Tuning a minibinder against a gammaproteobacterial SRPBCC protein

The target was an SRPBCC domain-containing protein from Gammaproteobacteria, possibly a single domain of it: MPSLNKPTLLLFALLCLNPVSANARVLEQSAAGFVIEIAAEADQPVAASYQQFLRVGEWWDGQHSWFGNADNFYIEPRAGGCFCEVDGDQQVQHMRVVYVEPNKEIRMLGGLGPLQMMAVHGAMSWTFTSGQDGQTLILHRYAVSGYHKDGLDKLAAIVDQVQSAQVERLVHRLANTSLKQADQ

The starting design was a minibinder of 63 residues: MTDDQRAALAVFEDVHEQLLEQKLAANEAAGDDNGGETPDDVVEASNRQFKAEMRFNYGDLFD

This is the structural model for those sequences.
């Protein structure tokens, strides 16, 4: 004859503040091209985040490289500069740098990897803005337009996937550096 | 491999095959002295370049 008649469930609203990772999405896709946008937070100020971005060999996946070694990567942060890989006499320009505002923005042109020889134009930007807590808000955008007989839209999801993985590696590198600084 | 991965790979392979066909045509047109490069040499070099460019950024995604 005893009955349970009162729910005293205090709902702990667990605000799962997920650590911000890269948030990637295909903003637009059609037979004529696609636009990828990836937003992420880095646990460093913009100056540190921008300098770490420029040291691309420290965060880019070496297994995702033309010559198989991340140490071969470099970025020249100037108009007409190279995002390149060099191994002895062999070299590849992944993208050409066309605009730099230090600590704020870098713009590059090119088709990455197998896009290089396609009838396409690629435009990429990385922007770094201060968040309210002194962290960096990273926005990576990659727009590709042009022609393939089967349509470029077929590439959008895969390009989004692989660009997201690289942005996440940058964020992870910056988080590890922040942890070292906090320990000191 | 996912359907998206398969569709993307088909596009990249089509581009590679078109470029290879152009390189083979240029090799044939050059005639006797093209630096000693055979059609098989052209195919091998082209396939090696395709594997390298696919590995950049994509790694083994299409394996």
């Amino acid at each position: 004859m005893p009955s349970l008649n009162k729910p005293t469930l205090l709902l702990f609203a667990l605000l799962c503040l997920n650590p911000v990772s890269a948030n990637a999405r295909v903003l637009e896709q059609s037979a004529a091209g696609f636009v990828i946008e990836i937003a992420a937070e880095a646990d460093q100020p913009v100056a540190a985040s921008y300098q770490q971005f420029l040291r691309v060999g420290e965060w880019w996946d070496g297994q995702h490289s033309w010559f198989g070694n991340a140490d071969n990567f470099y970025i020249e942060p100037r108009a007409g500069g190279c995002f390149c890989e060099v191994d002895g006499d062999q070299q590849v320009q992944h993208m050409r740098v066309v605009y730099v505002e230090p600590n704020k923005e870098i713009r590059m042109l090119g088709g990455l990897g197998p896009l290089q020889m396609m009838a396409v134009h690629g435009a990429m930007s990385w922007t770094f803005t201060s968040g309210q807590d002194g962290q960096t808000l990273i926005l990576h955008r990659y727009a590709v337009s042009g022609y393939h007989k089967d349509g470029l839209d077929k590439l959008a999801a895969i390009v989004d996937q692989v660009q997201s993985a690289q942005v996440e590696r940058l964020v992870h590198r910056l988080a590890n550096t922040s942890l070292k600084q906090a320990d000191q | 491999m996912t359907d998206d991965q398969r569709a993307a790979l088909a596009v990249f392979e089509d581009v590679h095959e078109q470029l290879l066909e152009q390189k083979l045509a240029a090799n044939e047109a050059a005639g006797d002295d093209n630096g000693g490069e055979t059609p098989d040499d052209v195919v091998e070099a082209s396939n090696r370049q395709f594997k390298a460019e696919m590995r950049f950024n994509y790694g083994d995604l299409f394996d």

The binder engaged the target through two helices. The first lay against target M117, M118, H148 and a helical stretch including K154, L155 and I158. The end of the second met a largely nonpolar surface formed by target W60, W66, H94, L112, G113, P114 and V162. All structures and binding outcomes here are computer predictions, not measurements. Each round was compared with the working design, the best variant up to that point.

Round 1 tested A52I in the binder's second helix, where the alanine rested against target W66. Predicted binding was reduced, and the mutation was dropped. The isoleucine still touched W66, but binder E53 lost target P114, F56 lost S65, and N57 lost its backbone-to-backbone hydrogen bond with H64. The branched side chain may have displaced its neighbors.

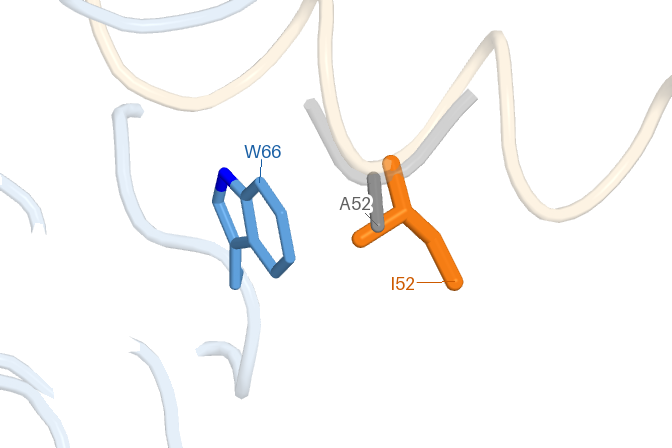
A52I beside target W66, with the old side chain in gray, the new one in orange and the target in blue. In every panel, a dashed line is a polar contact in that particular model; the description keeps to bonds found in a majority of the models.

Round 2 introduced D60G at a binder loop position with no lasting target contact. It was computed to be unfavorable and was not kept. Glycine made no steady contact either, while binder V11 lost target M118, and N57 lost V162 and the same backbone bond to H64. Glycine's flexibility may have loosened the end of the adjacent helix.

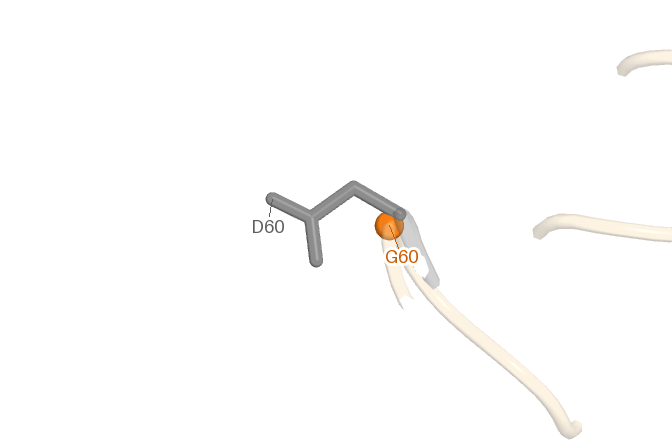
D60G, with no target residue near enough to draw.

In round 3, A7M replaced a first-helix alanine that touched target K154. Predicted binding fell sharply, so the starting design remained. Methionine also met K154, but binder D4 and Q5 left target I158, and N57 moved toward L112 and P114, giving up its backbone bond to H64. Accommodating the long side chain may have shifted the whole binder.

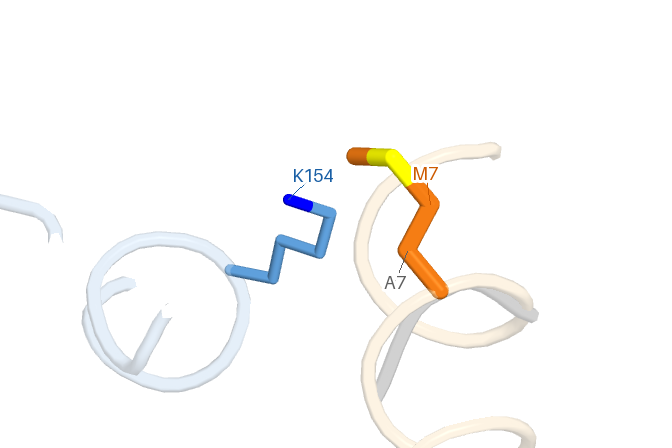
A7M beside target K154.

Round 4 combined N57F/Y58F. Binder N57 had touched target W60 and V162 and hydrogen-bonded to H64 and Q163, while Y58 lay against P114, I158 and V162. Predicted binding was improved, and the pair entered the working design. F57 settled among target L112, P114, L115, I158, V159 and V162, and F58 retained only I158. Binder F56 now bonded to H64 through its backbone and reached P114, and F12 gained L115, although D4, Q5 and A52 lost contacts. Burying an aromatic ring in this hydrophobic pocket plausibly outweighed the asparagine's hydrogen bonds, but neither mutation was tested alone.

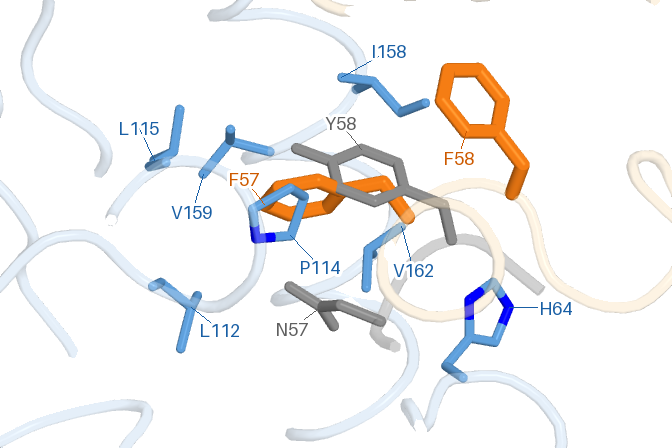
N57F/Y58F with target H64, L112, P114, L115, I158, V159 and V162.

Round 5 tested D60P, where the binder's aspartate now grazed target Q63. Predicted binding was unchanged, and the aspartate stayed. Proline rested against Q63, but this peripheral contact apparently added little.

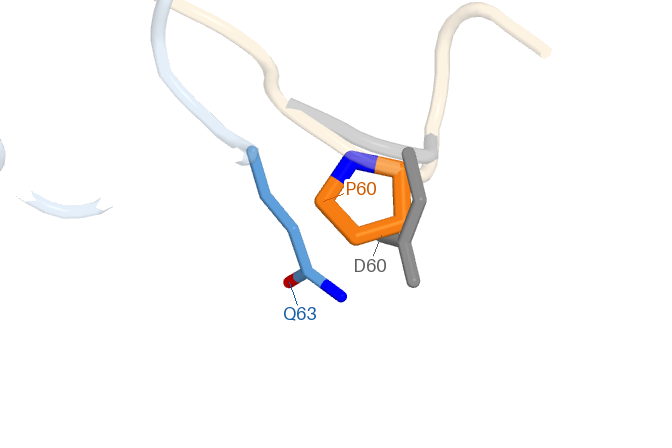
D60P beside target Q63.

Round 6 returned to A52I, with the alanine now only brushing target S65 and W66. The mutation was computed to be favorable and joined the working design. Isoleucine packed against W66, while binder F57 and F58 lost contact with target I158. The reversal from round 1 suggests that N57F/Y58F had reseated the helix, leaving a gap beside W66 that a larger side chain could fill. A mutation rejected in one background can be worth testing in another.

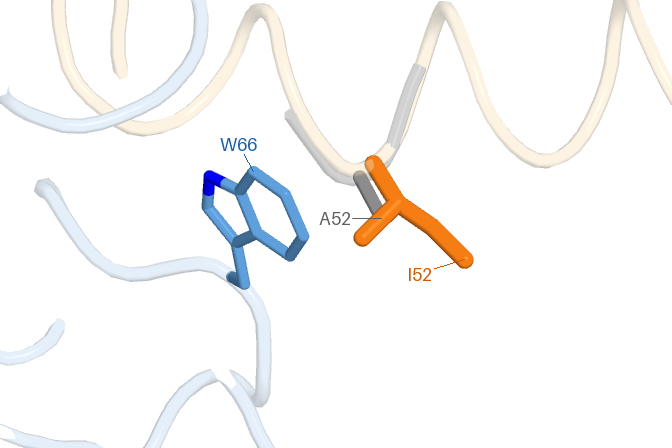
A52I beside target W66.

In round 7, F58L replaced a binder phenylalanine that had only marginal contact with target H64. The computed effect was neutral, and F58 was retained. Leucine reached target I158, while binder A8 lost L155. Position 58 evidently did not need an aromatic ring, which hints that F57 was the more important half of the earlier pair.

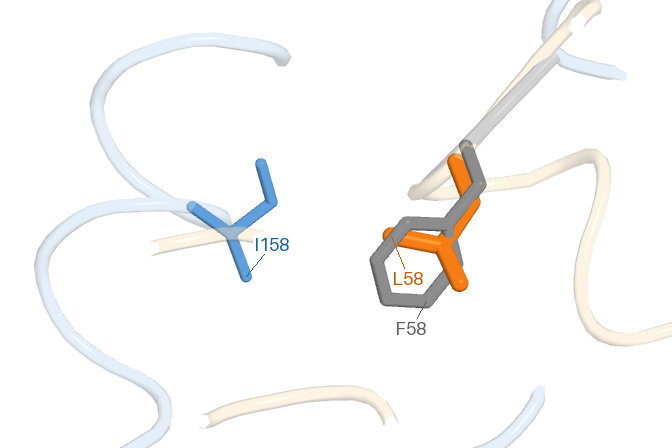
F58L beside target I158.

Round 8 made Q22E in the first helix, at a residue with no persistent target contact. It left predicted binding unchanged and was set aside. The glutamate also stayed clear of the target, so its charge presumably had little to act on.

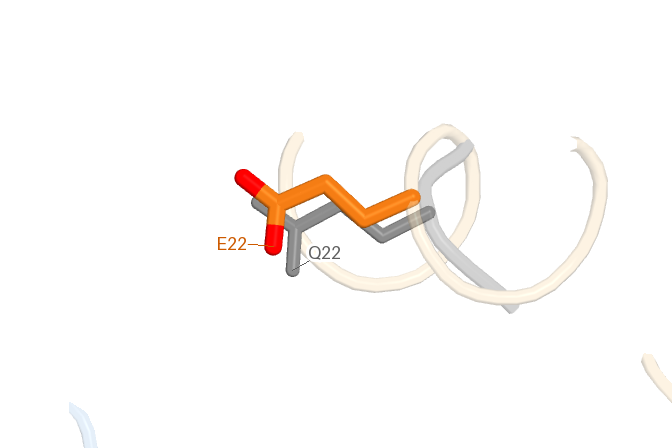
Q22E, with no target residue close enough to show.

Round 9 tested D60H, again replacing the aspartate that skimmed target Q63. Predicted binding stayed about level, and the working design stood. Histidine touched Q63 and hydrogen-bonded to it. A bond at the rim of an interface competes with water, which may explain why it brought no gain.

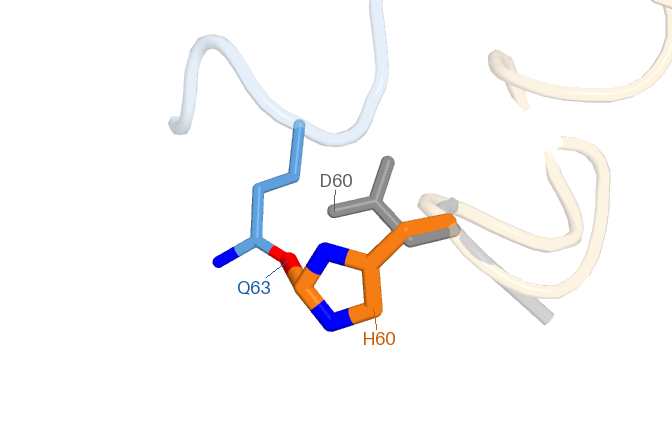
D60H beside target Q63.

Round 10 paired V43T/E44A at second-helix positions that lay off the interface. The pair was computed to be neutral and was not adopted. Neither new residue engaged the target, and the helix apparently tolerated the combination.

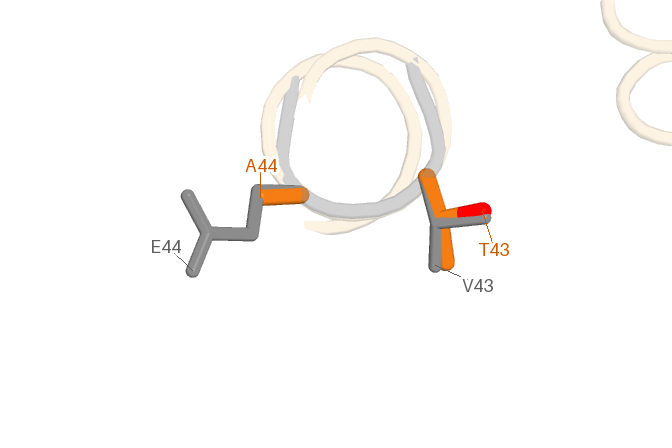
V43T/E44A, with no target residue within drawing range.

Round 11 introduced R55D/F56Q. Binder R55 had hydrogen-bonded to the backbone of target W66, and F56 had nestled among W60, W66, H94, L112, G113 and P114. The pair was computed to be strongly unfavorable and was discarded. D55 made no stable contact. Q56 kept its backbone bond to H64, bonded to the S65 backbone and touched S65 and W66, but left the rest of the pocket. Binder A8, F12 and F57 also lost hydrophobic contacts. Aspartate cannot donate a hydrogen bond as arginine does, and glutamine is a poor substitute for a buried ring, so either could have contributed.

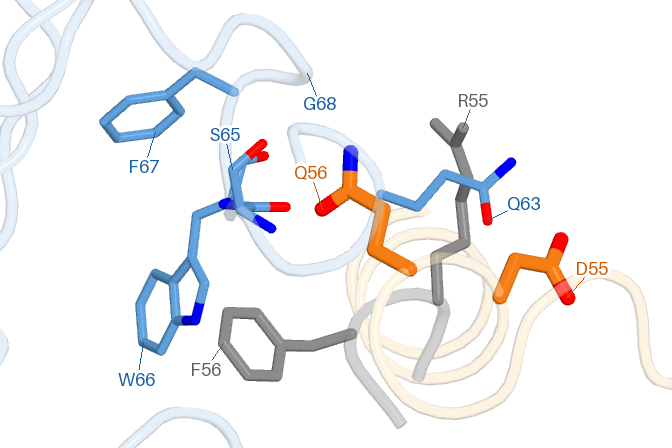
R55D/F56Q with target Q63, S65, W66, F67 and G68, the old binder overlaid on the new pose.

In round 12 the mutations were D4L/F56Y. Binder D4 had touched target A157 and hydrogen-bonded to Q161, and F56 occupied the pocket just described. Predicted binding was reduced, and neither was kept. Leucine retained A157 but could not bond to Q161. Tyrosine held the pocket contacts except P114, while binder F57 regained I158. The cost may have come from the lost hydrogen bond, from fitting a hydroxyl into the pocket, or from both.

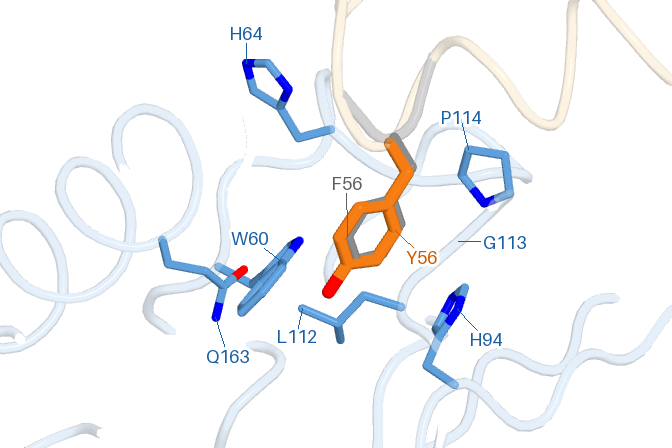
F56Y with target W60, H64, H94, L112, G113, P114 and Q163.

Round 13 combined A8V/E53A. Binder A8 had sat against target L155 and I158, and E53 against W66. Predicted binding dropped steeply, and the pair was rejected. Valine kept the alanine's partners, whereas A53 touched P114 instead of W66. Binder D4 lost both A157 and Q161, and F12 lost L115, despite added contacts at F56 and F57. Valine may have wedged the first helix away from the target, though the shortening of E53 could have mattered as well.

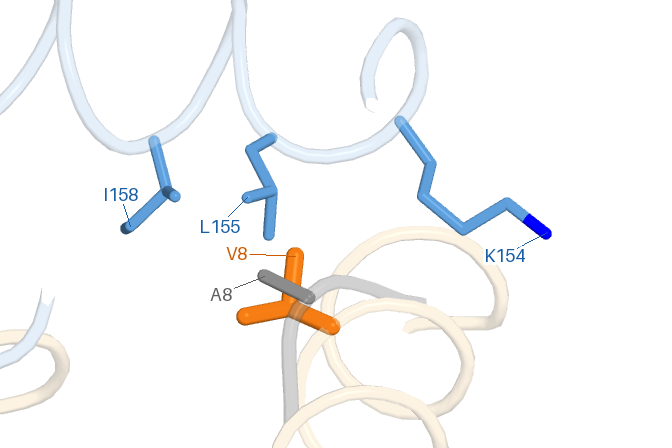
A8V with target K154, L155 and I158.

Round 14 tested R55L alone, replacing the arginine that bonded to the backbone of target W66. It was computed to be unfavorable, so arginine stayed. Leucine merely skirted the target loop from Q63 to W66, and binder D4 lost its bond to Q161, although F57 and F58 regained I158. As in round 11, the replacement could not donate the hydrogen bond, suggesting that this polar contact helped hold the binder in place.

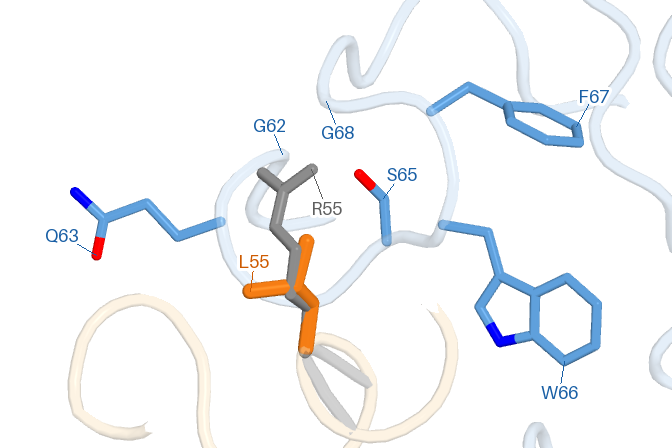
R55L with target G62, Q63, S65, W66, F67 and G68.

Round 15 made A7D, where the alanine now lightly touched target K154. Predicted binding was essentially unchanged, and the mutation was not carried forward. Aspartate lay against K154 without forming a salt bridge, and binder R55 gained a bond to the backbone of target S65. A short side chain may fit here more easily than methionine, although the two were tested in different backgrounds.

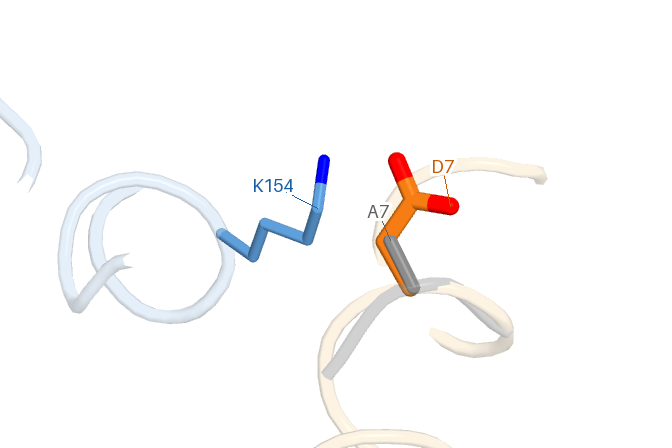
A7D beside target K154.

Round 16 paired V11Q/F56Q. Binder V11 had packed among target M118, H148, K154 and L155, and F56 filled the pocket between W60, W66 and L112. Predicted binding was greatly reduced, and the working design was retained. Q11 bonded to the backbone of G151 but lost M118 and K154. Q56 bonded to H94 but lost W60 and L112. Binder D14 also lost a salt bridge with target K149, and D4 its bond to Q161. The new hydrogen bonds apparently could not repay the lost packing. Both variants carrying F56Q fared very poorly, but each included a second mutation.

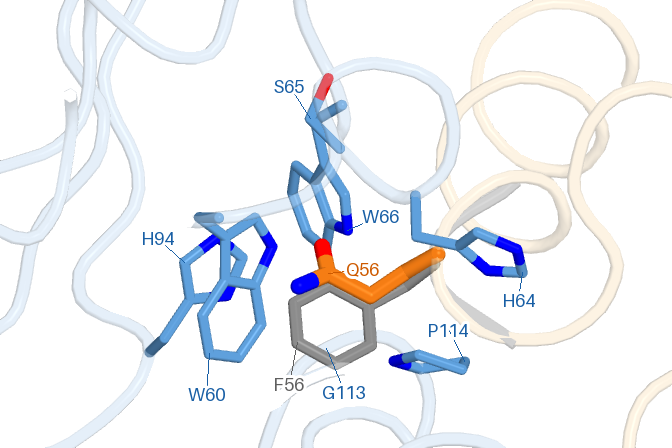
F56Q with target W60, H64, S65, W66, H94, G113 and P114.

The best design overall carried A52I/N57F/Y58F, with improved predicted binding over the start and a confidently modelled interface: MTDDQRAALAVFEDVHEQLLEQKLAANEAAGDDNGGETPDDVVEASNRQFKIEMRFFFGDLFD

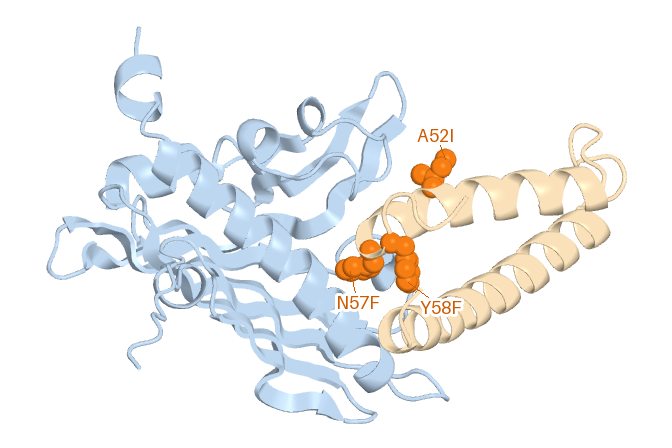
The final complex, with the target in pale blue, the binder in pale orange and the side chains changed from the start as orange spheres.

For this target, the predictions favor two adjacent phenylalanines on the binder's second helix: F56 among target W60, W66, H94 and L112, and F57 among L112, P114, L115, V159 and V162. With that pair in place, they favor isoleucine at 52 against W66 and arginine at 55 to bond to its backbone. On the first helix, the preferred design kept a small residue at 8 and nonpolar V11, F12, V15 and L19 against the surface around target M117, M118 and L155. These were flanked by D4, bonded to target Q161, and D14, paired with H148 and K149.

Binder positions 22, 43, 44 and 58 tolerated the substitutions tried. The predictions argue against leucine at 55 and, at least in the starting background, methionine at 7 and glycine at 60. On the weaker evidence of paired mutations, they also discourage polar groups at 11 and 56, added bulk at 8, and removing the acidic side chains at 4 and 53.